# Changing a nanobody against HypB

The target is the bacterial hydrogenase nickel incorporation protein HypB: MHRTAVKKVVLEGVLDANDALAQANRQAFDHAGNFVVNMMSSPGAGKTALLEHTLDRTLGKVRIGVLEGDVQTTLDADRLARFHAPIVQVNTGAGFGGECHLDANMVRSGLAELPLHDIDVLVIENVGNLVCPAEFKVGEDVRVMVYAITEGEEKPLKYPLMFRSADLVLVNKMDLLPHLHFDLEKFLRNLDAVNPGVERILTSAATGRGVDEWCSWLTGRHKD

The starting nanobody, numbered sequentially like the target, is: EVQLVESGGGLVQPGGSLRLSCAASGSISSIKSKAWYRQAPGKGRELVAGIVLRDFTIYADSVKGRFTISRDNAKNTLYLQMNSLRPEDTAVYYCAFGRLGSLDEDDFDYWGQGTLVTVSS

In silico complex, binder last:
């Protein structure tokens, strides 16, 4: 149990230790030739479904590995297993300090279970949360934010660190637009206010909209 | 627990300046967001400016370029420098601290009592 003053010291030390481990992860990725994506999202945004499409469309072309962060269950890892990609799961609720995010130590613990030298692109599927994951670097090359339009237009202003940190935003569940009062132009203005000019792709895992564009973005950022 | 006390409000002419201060007592080591909100008579409370974590700042469009949020960690104090004040800036100004990295009004844990700013000729 930590008192308030002890928590301040522990938090600063945790962030310093996280950055050191993130750098160590970075070095391991560089040595193995991995391009690493930290895939972040709002809750229920459809990350796993988009990742299923990604594995399917890149099969035989780009070797993708997955590190799956999940709070209490293996359900997301089980869905991805049929694609025969290297997959490891790290349960963020068991024995780790953060239930709402992956930190660099959690990622490092999962790396021992992955054949990094056989992977071109490592996708870290982070916990679906708009706050906590943005705080911790894990050694990734890029951050990709999956955002479902069901969350409305205002979240970039309410959770600015998450949106500011993204290198690409996948605006997902576009198939639902006819059934929602969602003002896409307003959302994009709010996003630009926080992260000017950030790349965005309109996607739907249900219809396949934008998935080829996303896969092309991913393979284009991979070192050939 | 954190207690917040605002000061620096008052009556000022259009075009004038004020500096608001928010003194925090108690432990703020877990605070990840700090903000100024304001509430004009008959209106809802709105974000004026916020700081998330160390240095990411957000300003409402209506105050951008005129107001500056800042902090002094040694004094546990949050500031709002308000320049080129307009009658529309008349409101009660509140500071808020939150343990989440969020600027959603509902996610703030601690609020001050407010300080009145009146901009009138």
């Amino acid at each position: 149990m930590h008192r308030t003053a002890v928590k301040k010291v522990v938090l600063e030390g945790v962030l310093d230790a996280n950055d050191a481990l993130a750098q160590a992860n970075r070095q391991a990725f560089d040595h193995a030739g991995n391009f690493v994506v930290n895939m972040m999202s709002s809750p229920g945004a459809g990350k796993t479904a988009l990742l299923e499409h990604t594995l399917d469309r890149t099969l035989g072309k780009v070797r993708i590995g997955v590190l799956e962060g999940d709070v209490q269950t293996t359900l997301d890892a089980d869905r991805l297993a049929r694609f025969h990609a290297p997959i490891v799961q790290v349960n963020t609720g068991a024995g780790f300090g953060g239930e709402c995010h992956l930190d660099a130590n959690m990622v490092r613990s999962g790396l021992a279970e992955l054949p990094l030298h056989d992977i071109d692109v490592l996708v870290i599927e982070n916990v679906g949360n708009l706050v906590c994951p943005a705080e911790f670097k894990v050694g990734e090359d890029v951050r990709v934010m999956v955002y479902a339009i069901t969350e409305g237009e205002e979240k970039p202003l309410k959770y600015p660190l998450m949106f500011r940190s993204a290198d690409l935003v996948l605006v997902n569940k576009m198939d639902l637009l006819p059934h929602l009062h969602f003002d896409l132009e307003k959302f994009l203005r709010n996003l630009d206010a926080v992260n000017p000019g950030v790349e965005r792709i309109l996607t739907s895992a249900a219809t396949g909209r934008g998935v080829d564009e996303w896969c092309s973005w991913l393979t284009g950022r991979h070192k050939d | 627990e954190v207690q917040l006390v605002e000061s620096g409000g008052g009556l000022v002419q259009p075009g004038g300046s004020l500096r608001l201060s928010c003194a925090a007592s108690g432990s703020i080591s877990s605070i990840k967001s700090k903000a100024w909100y304001r509430q004009a008579p008959g209106k809802g409370r709105e974000l004026v400016a916020g700081i998330v974590l160390r240095d990411f700042t957000i300003y409402a469009d209506s105050v951008k370029g005129r107001f500056t949020i800042s902090r002094d960690n040694a004094k546990n104090t949050l500031y709002l420098q308000m320049n080129s004040l307009r009658p529309e800036d008349t409101a009660v100004y509140y500071c808020a601290f939150g343990r989440l990295g969020s600027l959603d009004e509902d996610d703030f844990d601690y609020w001050g009592q407010g300080t009145l700013v009146t901009v009138s000729s």

All structures and shifts in binding here are computed, not measured.

## Trial 1: I58->V

Binder I58, in CDR2, rests against target P160. What does removing one carbon do?

Predicted affinity is about the same, so the starting design remains the incumbent, the best so far. Valine still reaches P160, suggesting that this contact can spare the carbon.

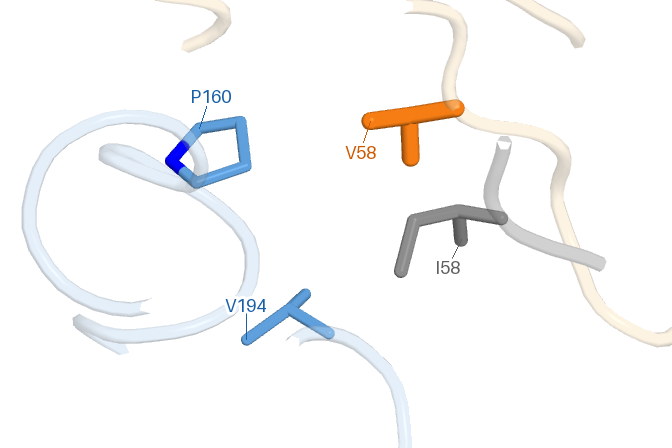
I58->V near target P160 and V194, with the old side chain gray, the new one orange and target residues blue. Dashes in these pictures mark polar contacts in a single prediction; the description keeps to bonds found in a majority of the models.

## Trial 2: G101->V

In CDR3, binder G101 only grazes target V131 and E135. How does valine fare here?

The modelled interface is essentially unchanged in quality, and the incumbent stays. Valine meets target E135 and L161, but these added contacts bring no clear benefit.

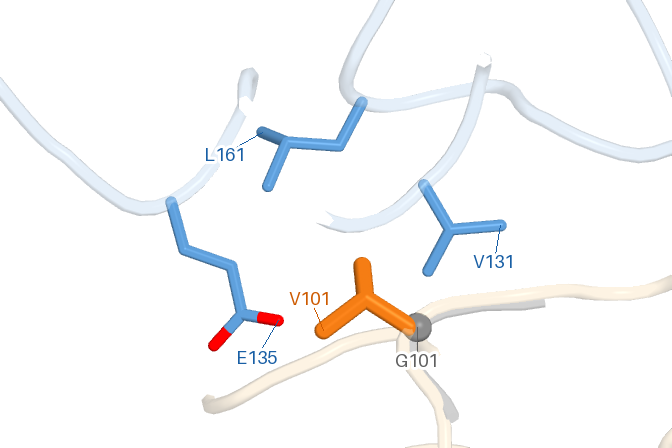
G101->V beside target V131, E135 and L161.

## Trial 3: D104->A

Binder D104, in CDR3, lies against target K158. What happens when alanine replaces the acid?

The variant is predicted to bind more tightly and becomes the incumbent. Alanine touches both K158 and target Y159. Aspartate forms no salt bridge with the lysine, so it may pay for shedding water without much return.

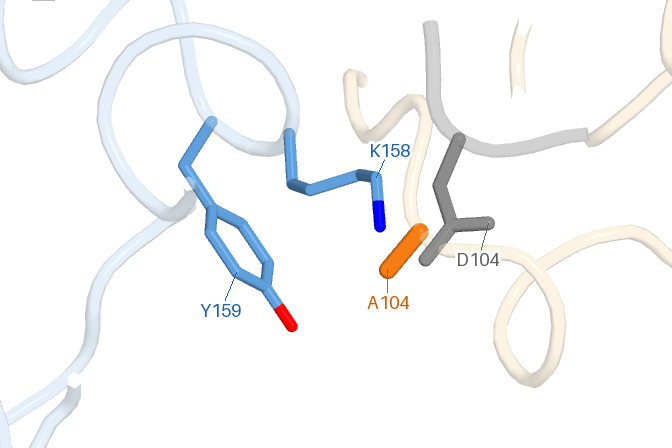
D104->A beside target K158 and Y159.

## Trial 4: G101->N

Binder G101 now brushes target V131 and L161. What does a polar amide do here?

Predicted binding holds roughly steady, leaving the incumbent in place. Asparagine leans on L161, while binder V52 loses that residue and binder L103 loses target P160. Gain and losses may cancel.

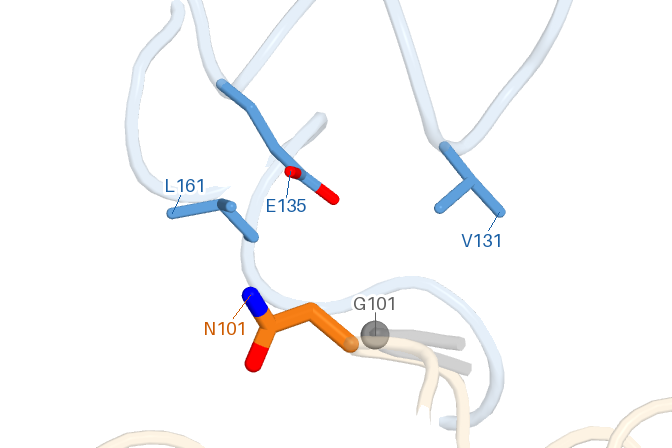
G101->N near target V131, E135 and L161.

## Trial 5: G101->W and L103->D

Binder G101 skims target V131 and L161. Binder L103, also in CDR3, contacts target K158 and P160 and shares a backbone hydrogen bond with K158. What follows from tryptophan and aspartate together?

The pair is predicted to diminish binding sharply, and the incumbent stands. No reliable bound arrangement emerges. Tryptophan could crowd the interface, or aspartate could spoil a nonpolar contact; this trial cannot separate them.

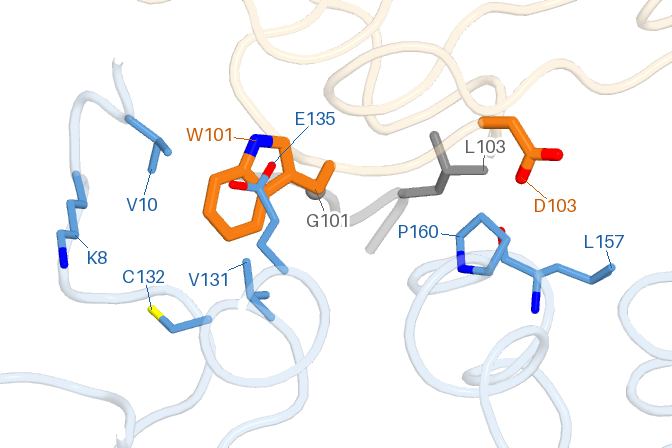
G101->W and L103->D near target V131, E135, L157 and P160.

## Trial 6: L100->W

Binder L100, in CDR3, makes only glancing contact with target V131. How does a large aromatic side chain compare?

Predicted affinity is lower, so leucine stays. Tryptophan settles against target K7 and the nanobody shifts. Contacts form with target L157, L161 and A193, but binder K32 loses its salt bridge to target E135, and binder I58 and S102 leave target P160 and Y159. Accommodating the ring probably costs more than it returns.

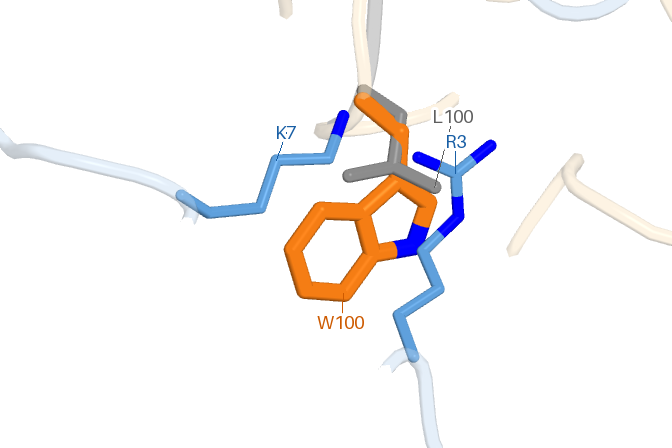
L100->W near target R3 and K7, with the old binder overlaid on the new pose.

## Trial 7: V52->S

Binder V52, in CDR2, sits against target P160 and L161. What does serine do in its place?

This variant is predicted to bind far more weakly and is dropped. The model finds no dependable placement for it. A small polar side chain is probably a poor cover for these two nonpolar residues.

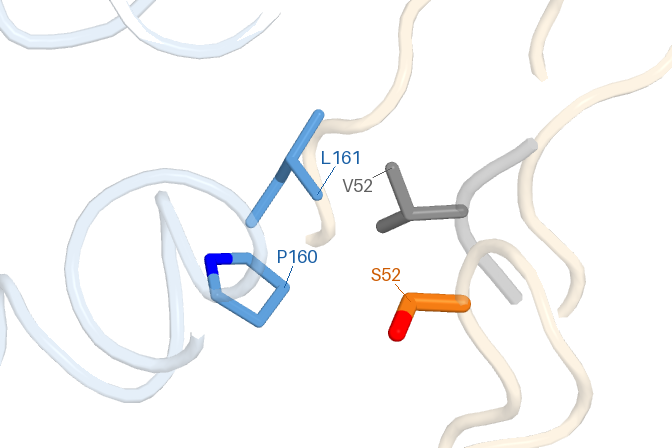
V52->S beside target P160 and L161.

## Trial 8: S102->A

In the incumbent's CDR3, S102 touches target Y159. What is the effect of removing its hydroxyl?

The modelled interface improves, giving a new incumbent. Alanine keeps the contact, and binder D107 gains a hydrogen bond to Y159. A plain methyl group may suit the tyrosine better and let the loop settle around it.

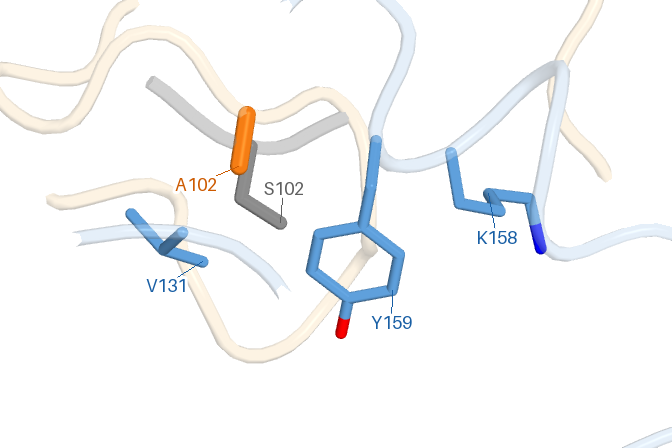
S102->A near target V131, K158 and Y159.

## Trial 9: F56->D

Binder F56, in CDR2, lies across target P160, R164 and V194. How does aspartate fare next to that arginine?

Predicted affinity is much lower, and phenylalanine stays. No convincing complex is found. Any attraction to R164 apparently cannot make up for putting a charge against nonpolar P160 and V194.

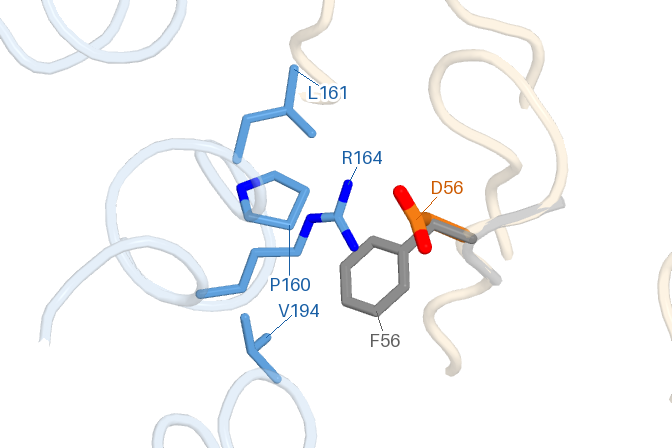
F56->D near target P160, L161, R164 and V194, with the variant overlaid on the earlier design's pose.

## Trial 10: I58->V and G101->V

Binder I58 now contacts target L157 and P160, while binder G101 just brushes target L161. What do the two valines do together?

They are predicted to boost binding, and both enter the incumbent. V58 keeps both contacts and V101 rests on L161, which binder V52 releases. Each change was neutral in the starting design, so the gain may come from their pairing or from the alanines adopted since. Neither can be credited alone.

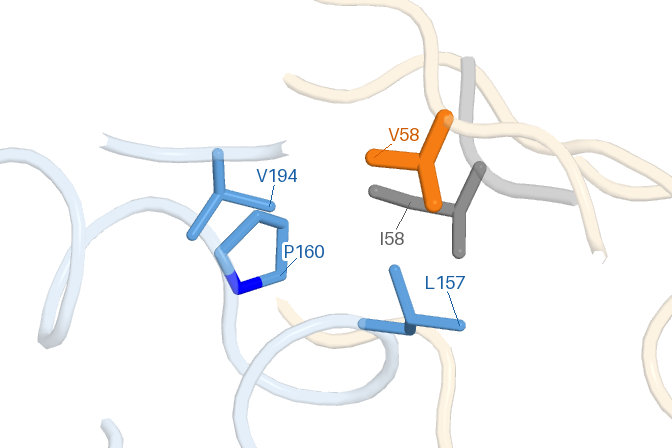
I58->V near target L157, P160 and V194.

## Trial 11: F56->I

Binder F56 still covers target P160, R164 and V194. What happens with isoleucine?

The design is predicted to bind more tightly and takes over as the incumbent. Isoleucine keeps P160 and R164 but gives up V194. Elsewhere, binder K32 hydrogen-bonds to the backbone of target V10, and binder R99 and L100 meet target V9 and K8. Unlike aspartate, isoleucine preserves nonpolar cover, and its smaller size may let the nanobody reach this target loop.

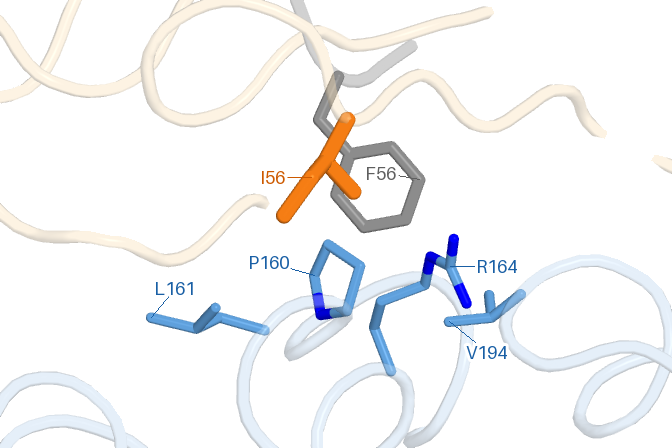
F56->I near target P160, L161, R164 and V194.

## Trial 12: A102->T

Binder A102 rests on target Y159. How does threonine, with a hydroxyl and an extra carbon, compare?

The modelled interface deteriorates, so alanine stays. Threonine keeps Y159, reaches target V131 and hydrogen-bonds to the backbone of target K158. However, binder A104 loses K158 and binder D107 loses its bond to Y159. That bond is also absent with serine, suggesting that a hydroxyl here unsettles the loop.

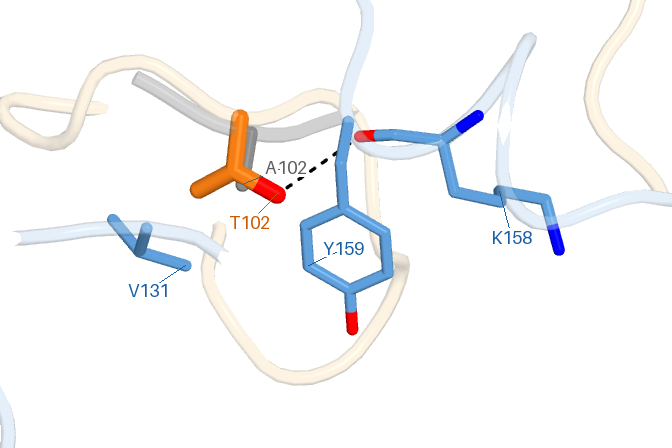
A102->T near target V131, K158 and Y159.

## Trial 13: R99->S and L103->I

In CDR3, binder R99 touches target V9, while binder L103 contacts target K158 and P160 and bonds to the K158 backbone. What do serine and isoleucine do here?

Together they are predicted to diminish binding, and neither is kept. Serine makes no consistent contact. Isoleucine retains its hold on K158 but trades P160 for target L157. Binder K32 and L100 also lose target V10 and K8. Either change could be responsible.

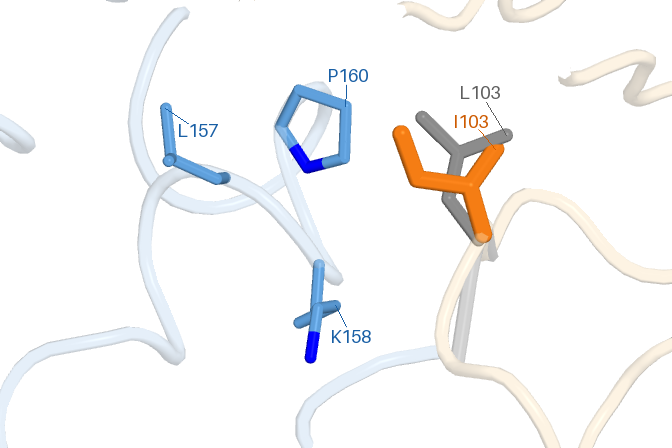
L103->I near target L157, K158 and P160.

## Trial 14: A104->I

Binder A104 sits against target K158 and Y159. What does a larger nonpolar side chain do?

Predicted affinity is lower, and the incumbent holds. Isoleucine touches the same pair, and binder D107 and D109 gain polar links to target K7. But binder framework residue L47 loses target L157 and K158, and binder L100 loses target K8. The bulk may push neighboring surfaces apart.

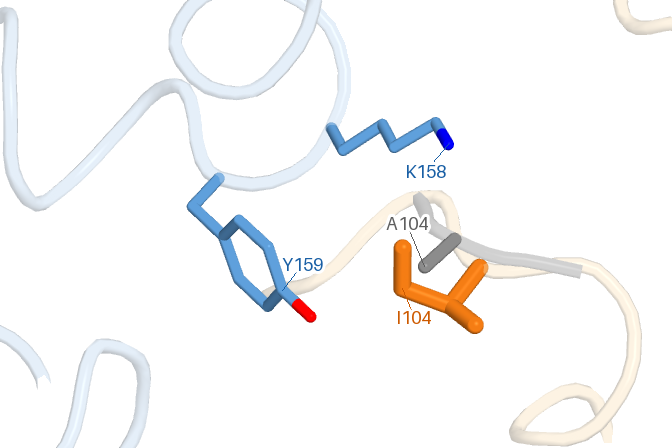
A104->I beside target K158 and Y159.

## Trial 15: L53->W

Binder L53, in CDR2, meets target L161. How does tryptophan fare at this position?

The variant is predicted to bind more weakly and is set aside. Tryptophan keeps L161 and adds target E135, but binder K32, R99 and L100 lose target V10, V9 and K8. The ring probably holds the nanobody away from that loop.

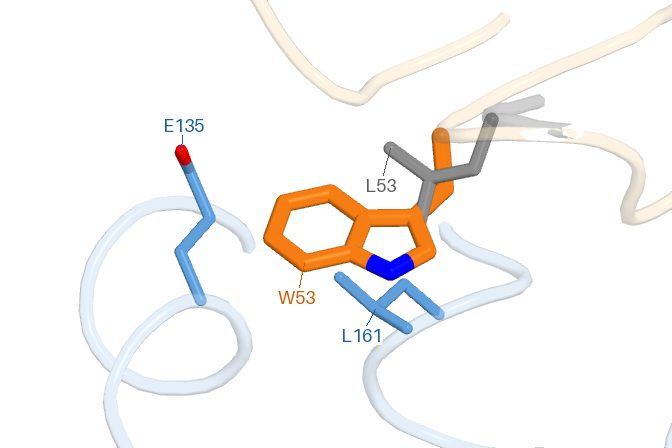
L53->W beside target E135 and L161.

## The final design

The best design overall comes from trial 11 and carries F56->I, I58->V, G101->V, S102->A and D104->A. It is predicted to bind far more tightly than the start, with a confidently modelled interface.

Its sequence is: EVQLVESGGGLVQPGGSLRLSCAASGSISSIKSKAWYRQAPGKGRELVAGIVLRDITVYADSVKGRFTISRDNAKNTLYLQMNSLRPEDTAVYYCAFGRLVALAEDDFDYWGQGTLVTVSS

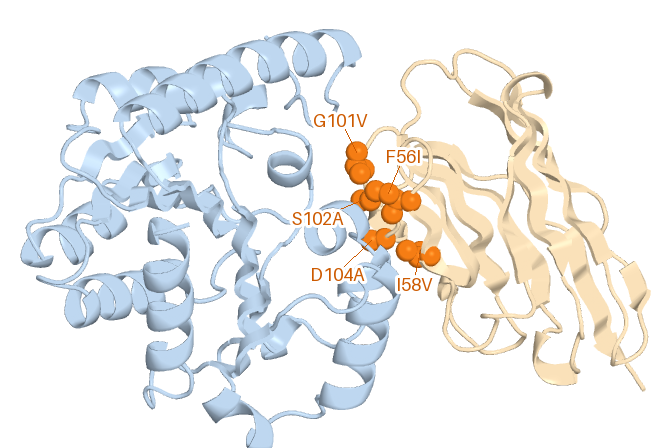
The final complex, with the target pale blue, the binder pale orange and the side chains that differ from the start as orange spheres.

## What HypB wants from a binder

The predictions favor medium-sized nonpolar side chains over the target stretch from L157 to L161. Binder V52, I56, V58 and L103 surround target P160, while binder L53 and V101 cover target L161 and binder L47 meets target L157 and K158. Against target Y159, alanine is the preferred residue among those tried at binder positions 102 and 104.

The favored design also keeps a few polar links. Binder K32, in CDR1, pairs with target E135 and the V10 backbone, binder L103 bonds to the backbone of target K158, and binder D107 bonds to target Y159. Binder R99 and L100 extend the interface to target V9 and K8.

The predictions argue against serine at binder position 52, aspartate at 56 or 104, a hydroxyl at 102, isoleucine at 104 and tryptophan at 53 or 100. A nearby target lysine or arginine is not reason enough to add an acid, and a new local contact is worth little if it costs the binder its hold elsewhere.